Engineer: How does a nanobody grip a mostly greasy surface, where leucines and methionines lie beside a glycine-rich loop and an arginine? That is the problem posed by this site on a polyketide cyclase/dehydrase from Ustilaginaceae.

The target is: MSNPSHPPSRVIETTIHISAPLPTIRSILLDFQSYPTWSRFIASITPPSSSTELSIGTPLTVTLNPPGGSTMALTPHVVHLDDKGFGWQGHLANVTGLLDGKHLFLLEEEEEEEGGEGGTIFRHREEFGGVLYTPLMSWLGMGSRTKDGFEVFGEALKKRAEEVAGKQLS

The starting nanobody is: QVQLQESGGGLVQPGGSLRLSCAASGSISSIDFIGWYRQPPGKQREWVATIFNNGHTYYADSVKGRFAISRDNAKNTVYLQMNDLKPEDTAVYYCNAMKNFSFSWGQGTQVTVSS

The two are predicted to dock like this:
Amino acid sequence: MSNPSHPPSRVIETTIHISAPLPTIRSILLDFQSYPTWSRFIASITPPSSSTELSIGTPLTVTLNPPGGSTMALTPHVVHLDDKGFGWQGHLANVTGLLDGKHLFLLEEEEEEEGGEGGTIFRHREEFGGVLYTPLMSWLGMGSRTKDGFEVFGEALKKRAEEVAGKQLS
Amino acid sequence: QVQLQESGGGLVQPGGSLRLSCAASGSISSIDFIGWYRQPPGKQREWVATIFNNGHTYYADSVKGRFAISRDNAKNTVYLQMNDLKPEDTAVYYCNAMKNFSFSWGQGTQVTVSS
Repeated sequence: MSNPSHPPSRVIETTIHISAPLPTIRSILLDFQSYPTWSRFIASITPPSSSTELSIGTPLTVTLNPPGGSTMALTPHVVHLDDKGFGWQGHLANVTGLLDGKHLFLLEEEEEEEGGEGGTIFRHREEFGGVLYTPLMSWLGMGSRTKDGFEVFGEALKKRAEEVAGKQLS
Repeated sequence: QVQLQESGGGLVQPGGSLRLSCAASGSISSIDFIGWYRQPPGKQREWVATIFNNGHTYYADSVKGRFAISRDNAKNTVYLQMNDLKPEDTAVYYCNAMKNFSFSWGQGTQVTVSS
């Protein structure tokens, strides 16, 4: 059987507009202890200890609940961290070479339009590698479940962030 | 939860052959994929080969042309035929099954390739 060629893009990405300041959203994304109160798709993110300052290379324990699937646990490590987001490098079943993913949470401020407040675009992105990308993501439907999970996460983040921003105005 | 039991490991000389078996509880036709992994002494577990429920097979570069994965649905068993064995193939070999994002691992079987 021949190997399929690498597709032009091995990326799953969703975007959502959030009516909240970028720093507010970033602080929610990095407040790992609060995830169980608002996030279903990403049930928990646990650093090595509560006193560990997050940095490139920090190992994390991440629990995911993909829509229509079983709960998964990953032990990725941080590969992106700046004032506009963060991300990690993970491996399906914690085995390199099957399906490797760089998982990114990216924020971009929108220009304020006349008569309204500016908002923030949240980009939820995963860049994949590994020899099993096509059979896992296409044939077994993991890609569509991942995209559905990203959409659910984005809506939950939007709700949480807009509630926080609304309380600051009340 | 699928339960898996490996067998067929042992001591073999370089250039020799072994066939590993991975017997599954329940029907393997309902499992998304079954694969073989190995953990060499002092190293991390690494992927070897995978067979999907549709019969497609995939191999790590280090074993292509020497190893063949196959399945027998009637016996609920997946096999790894290992030919032209080399000392670097020495490892504990594990099978793994994935069903609906849930992974199940076997206990492992030792393969030692030594003169």

Analyst: With each chain numbered sequentially, rather than by an antibody scheme, the binder's CDR1 and CDR2 meet the target's helical stretch around L136 and L140. CDR3 reaches the target's S70 loop and R145, while framework residues cover its V95 and L98. All structures and binding outcomes here are computational estimates, and none has been measured.

Engineer: What happens with F101Y and F103Q together in CDR3?

Analyst: The pair is predicted to be beneficial, and this design becomes the incumbent. Y101 keeps the phenylalanine's contacts with target P66, G69, M72, M142 and R145. Q103 only grazes target L92 and A93, which F103 rests against, while binder Y37 and W105 pick up A93. Neither mutation can be credited separately.

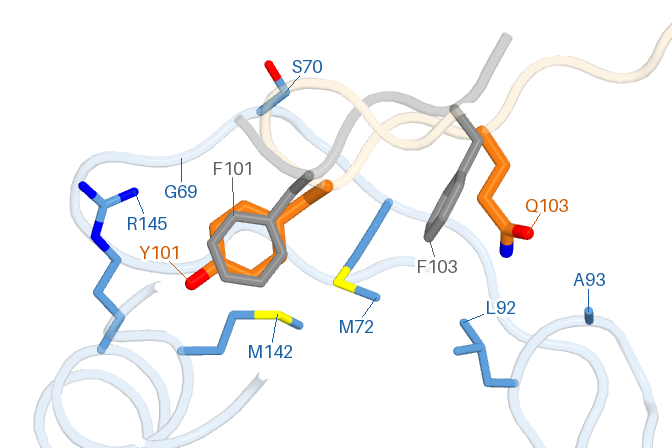
F101Y and F103Q near target M72, L92, A93, M142 and R145, with old side chains gray, new ones orange and target residues blue. Only one of the repeated predictions is pictured each time, with dashes for its possible hydrogen bonds; some don't hold up in repeat predictions, and the text doesn't count them.

Engineer: Building on that, what about D32G in CDR1?

Analyst: Predicted binding is weaker. The aspartate lies against target L140, which glycine hardly reaches. Binder F33 gains target L92, but that apparently does not offset the lost packing or the added loop flexibility.

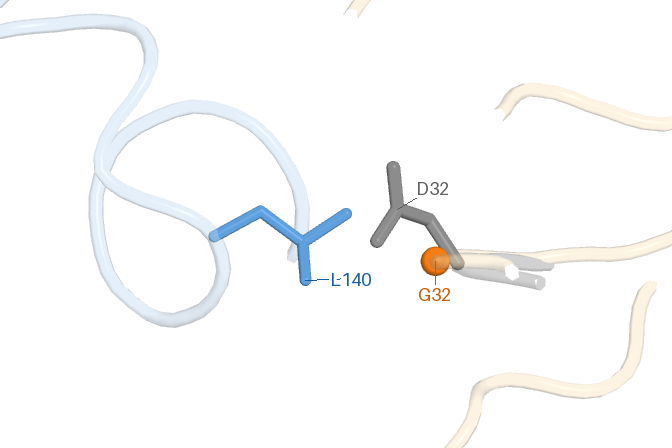
D32G beside target L140.

Engineer: And Y58W in CDR2?

Analyst: It is predicted to be strongly deleterious. The tyrosine fits against target L132, P135 and W139, whereas the mutant has no reliable modelled placement. The larger indole may not fit that space.

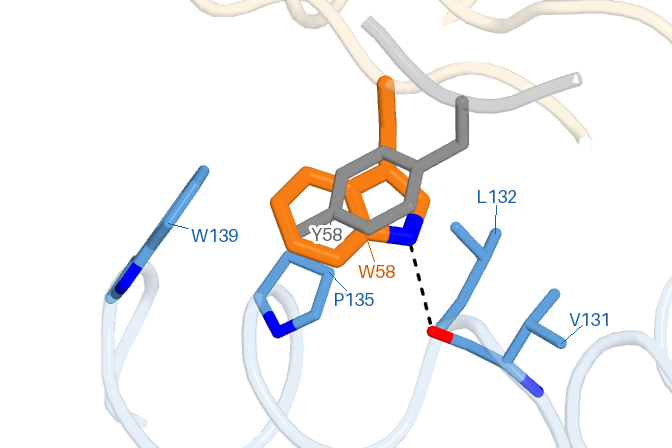
Y58W with target V131, L132, P135 and W139.

Engineer: How does D32N fare?

Analyst: It is computed to be unfavorable. Asparagine removes the charge at nearly the same size and still touches target L140, so the contacts do not explain the decline.

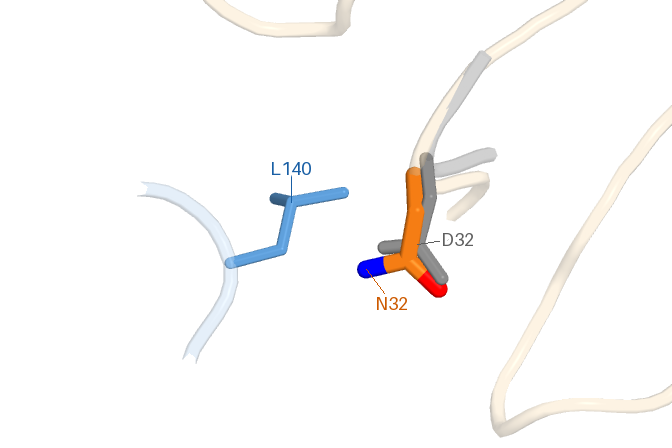
D32N next to target L140.

Engineer: What does F33W do in CDR1?

Analyst: That design is far less likely to bind, by the model. F33 sits against target L136 and L140, a natural match of ring and aliphatic side chains. Tryptophan leaves the complex uncertain, perhaps because it crowds the helix.

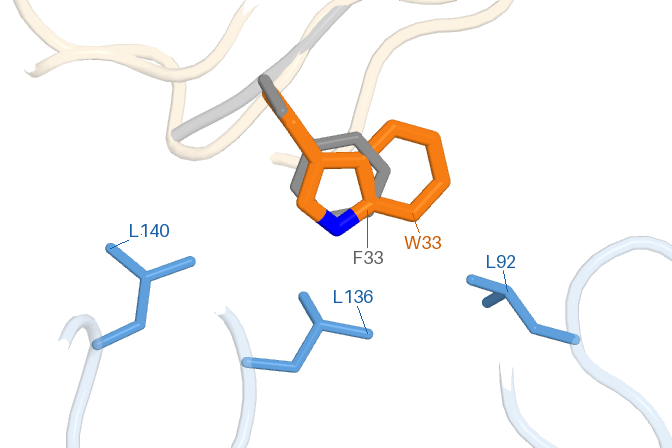
F33W laid onto the incumbent's pose, with target L92, L136 and L140.

Engineer: Back in CDR3, what about Y101M?

Analyst: It is predicted to weaken binding. Methionine keeps target M72 and M142 but gives up P66, G69 and R145, although binder F33 gains target L92. A broad ring seems to span the gap from loop to helix better than a flexible chain.

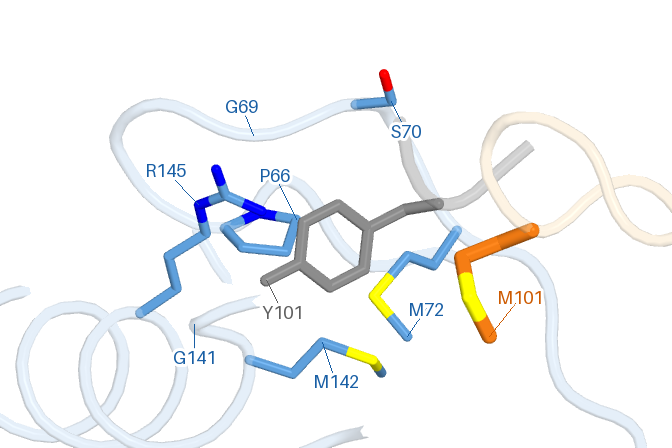
Y101M among target P66, G69, M72, M142 and R145.

Engineer: And Y101H at the same position?

Analyst: Predicted binding is much weaker. No dependable arrangement emerges to compare with the tyrosine's reach from target P66 to R145. Histidine is smaller and more polar, which suggests that aromaticity alone is insufficient.

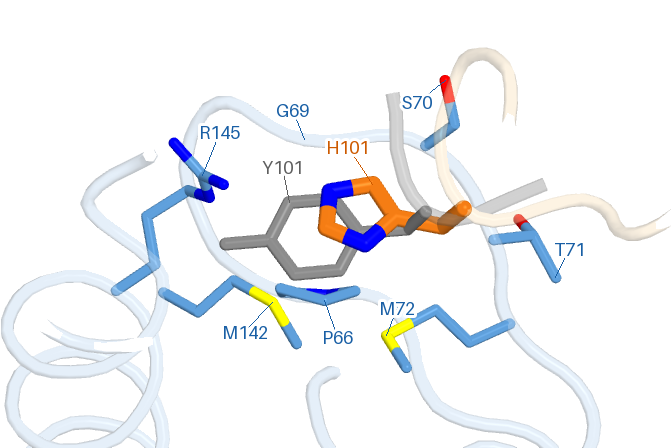
Y101H with target P66, S70, M72, M142 and R145.

Engineer: What follows from F52R in CDR2?

Analyst: It is computed to be highly unfavorable. F52 nestles among target L132, P135, L136 and L140. The arginine design cannot be placed with confidence, plausibly because burying a charge on that nonpolar patch is costly.

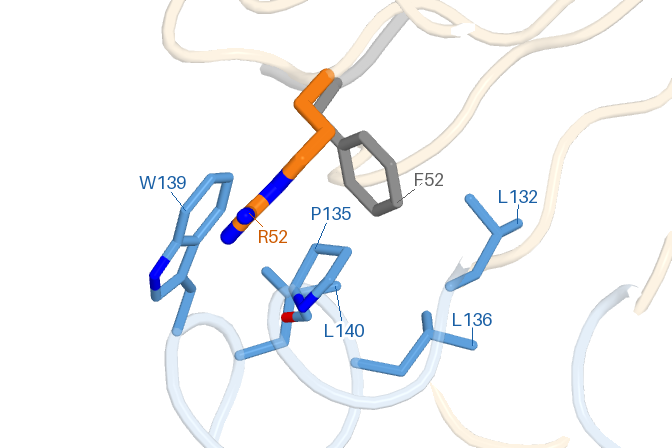
F52R laid onto the incumbent's pose, with target L132, P135, L136 and L140.

Engineer: How about F52S?

Analyst: This too is predicted to weaken binding greatly, with no trustworthy pose. Serine is uncharged but too small to cover the same target leucines. Together, the two mutations suggest that the phenylalanine's hydrophobic surface matters.

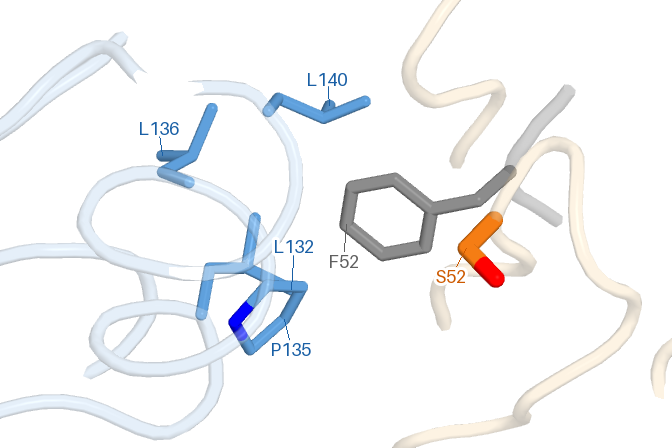
F52S facing target L132, P135, L136 and L140.

Engineer: What is the result of D32W?

Analyst: It is predicted to be neutral, so the incumbent keeps D32. Tryptophan retains target L140 and adds M142, showing that extra contact need not bring a computed gain.

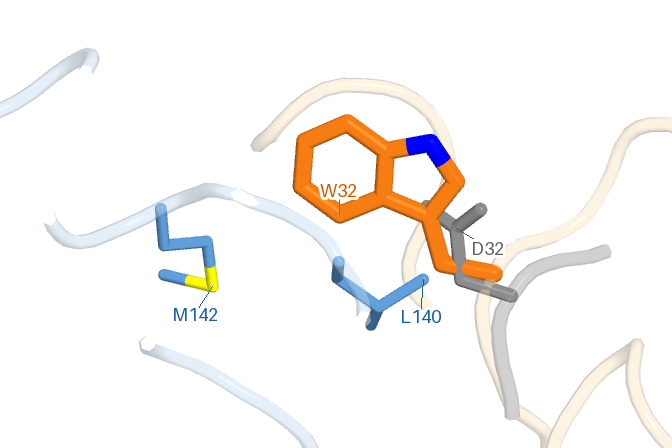
D32W alongside target L140 and M142.

Engineer: And N100T in CDR3?

Analyst: By the model, it is much less likely to bind. N100 touches target G69 and hydrogen-bonds with S70, partly backbone to backbone. The threonine design has no convincing pose, and its branching near the backbone may disturb that pairing.

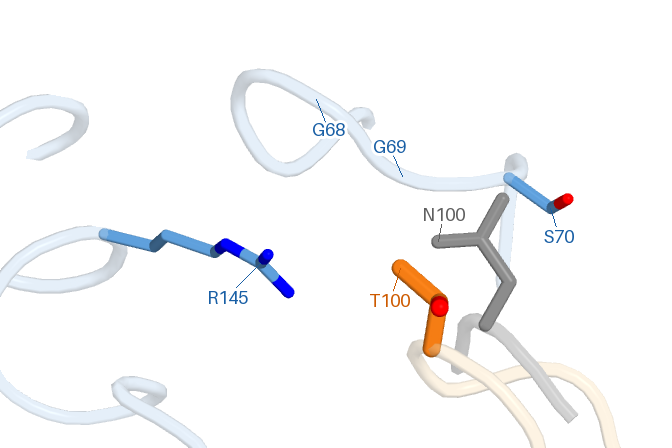
N100T near target G68, G69, S70 and R145.

Engineer: What about M98F, also in CDR3?

Analyst: It is predicted to strengthen binding and joins the incumbent. Methionine only brushes target L92, while phenylalanine settles against both L92 and M142. The rigid ring probably fills the nonpolar space between them.

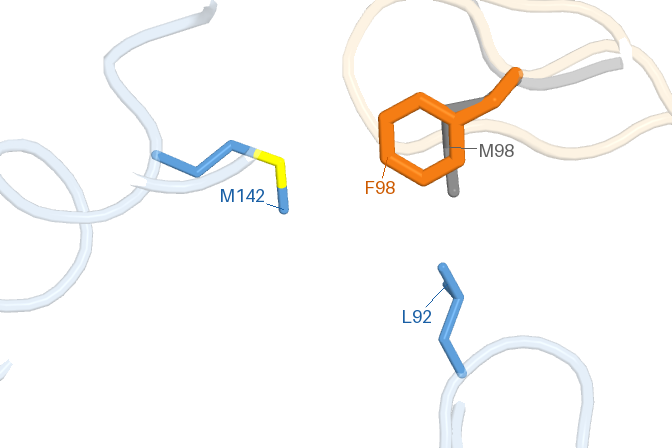
M98F with target L92 and M142.

Engineer: On that background, how does T50I in CDR2 do?

Analyst: It is computed to be favorable and is carried forward. Threonine skims target L132, whereas isoleucine lies against target L98, where trading a hydroxyl for hydrocarbon plausibly helps. The interface also shifts: binder F33 gains target L132, binder R45 meets target V95, and binder N100 hydrogen-bonds to target R145. Meanwhile, target L140 loses binder F33 and F52, and target W139 loses binder Y58. The benefit may therefore not be purely local.

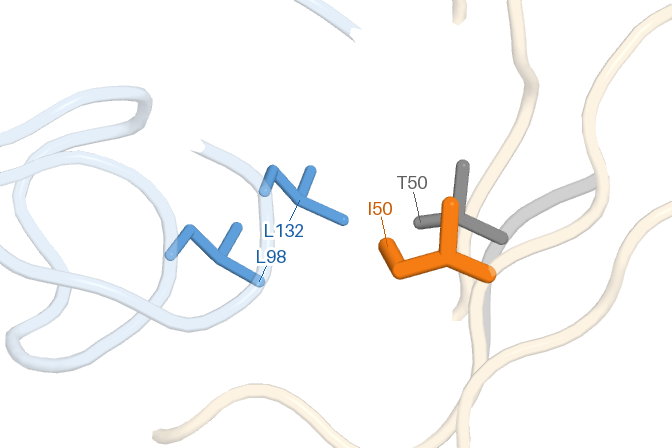
T50I beside target L98 and L132.

Engineer: What do F52Y and Y58R do together in CDR2?

Analyst: Predicted binding is far weaker. In the incumbent, both rings touch target L132 and P135, and F52 also reaches L136. The double mutant gives no reliable complex. Added polarity on this patch could be responsible, but the two effects cannot be separated.

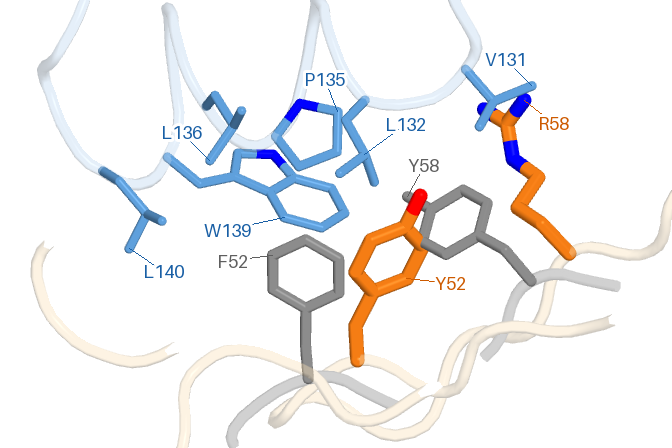
F52Y and Y58R with target L132, P135, L136 and W139.

Engineer: And F52Y combined with F33P in CDR1?

Analyst: The combination is predicted to be severely deleterious. F33 and F52 share target L132 and L136 in the incumbent, and the mutant's placement is unresolved. Proline removes an aromatic ring and constrains the backbone, while tyrosine adds a hydroxyl. Either could matter, since F52Y never appears alone.

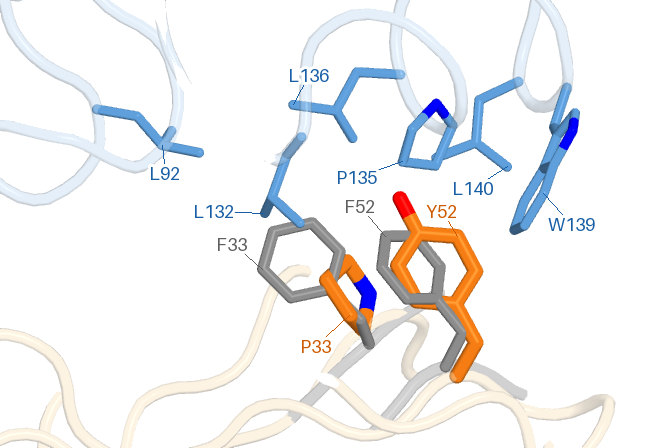
F33P and F52Y laid onto the incumbent's pose, with target L92, L132, P135 and L136.

Engineer: Which design comes out best overall?

Analyst: The one carrying T50I, M98F, F101Y and F103Q. Its predicted binding is far stronger than the starting design's, and its interface is modelled with confidence.

Its sequence is: QVQLQESGGGLVQPGGSLRLSCAASGSISSIDFIGWYRQPPGKQREWVAIIFNNGHTYYADSVKGRFAISRDNAKNTVYLQMNDLKPEDTAVYYCNAFKNYSQSWGQGTQVTVSS

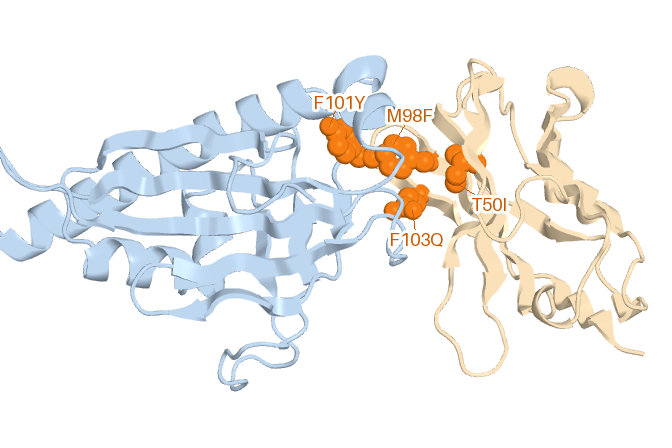
The whole final complex, with the target pale blue, the binder pale orange and side chains that differ from the start as orange spheres.

Engineer: So what does this target want from a binder?

Analyst: The predictions favor well-fitted hydrophobic side chains. Binder F33, F52 and Y58 supply rings for the target patch formed by L132, P135 and L136. Aliphatic I50 joins framework Y37 and W47 around target L98, and aromatic F98 bridges target L92 and M142. At the target's S70 loop, the predictions favor binder N100 for hydrogen bonding and a broad ring at 101, with tyrosine supported there alongside Q103. Binder position 32 accepts aspartate or tryptophan better than glycine or asparagine.

They argue against enlarging binder positions 33 or 58 to tryptophan, putting arginine or serine at 52, using threonine at 100, or exchanging Y101 for methionine or histidine.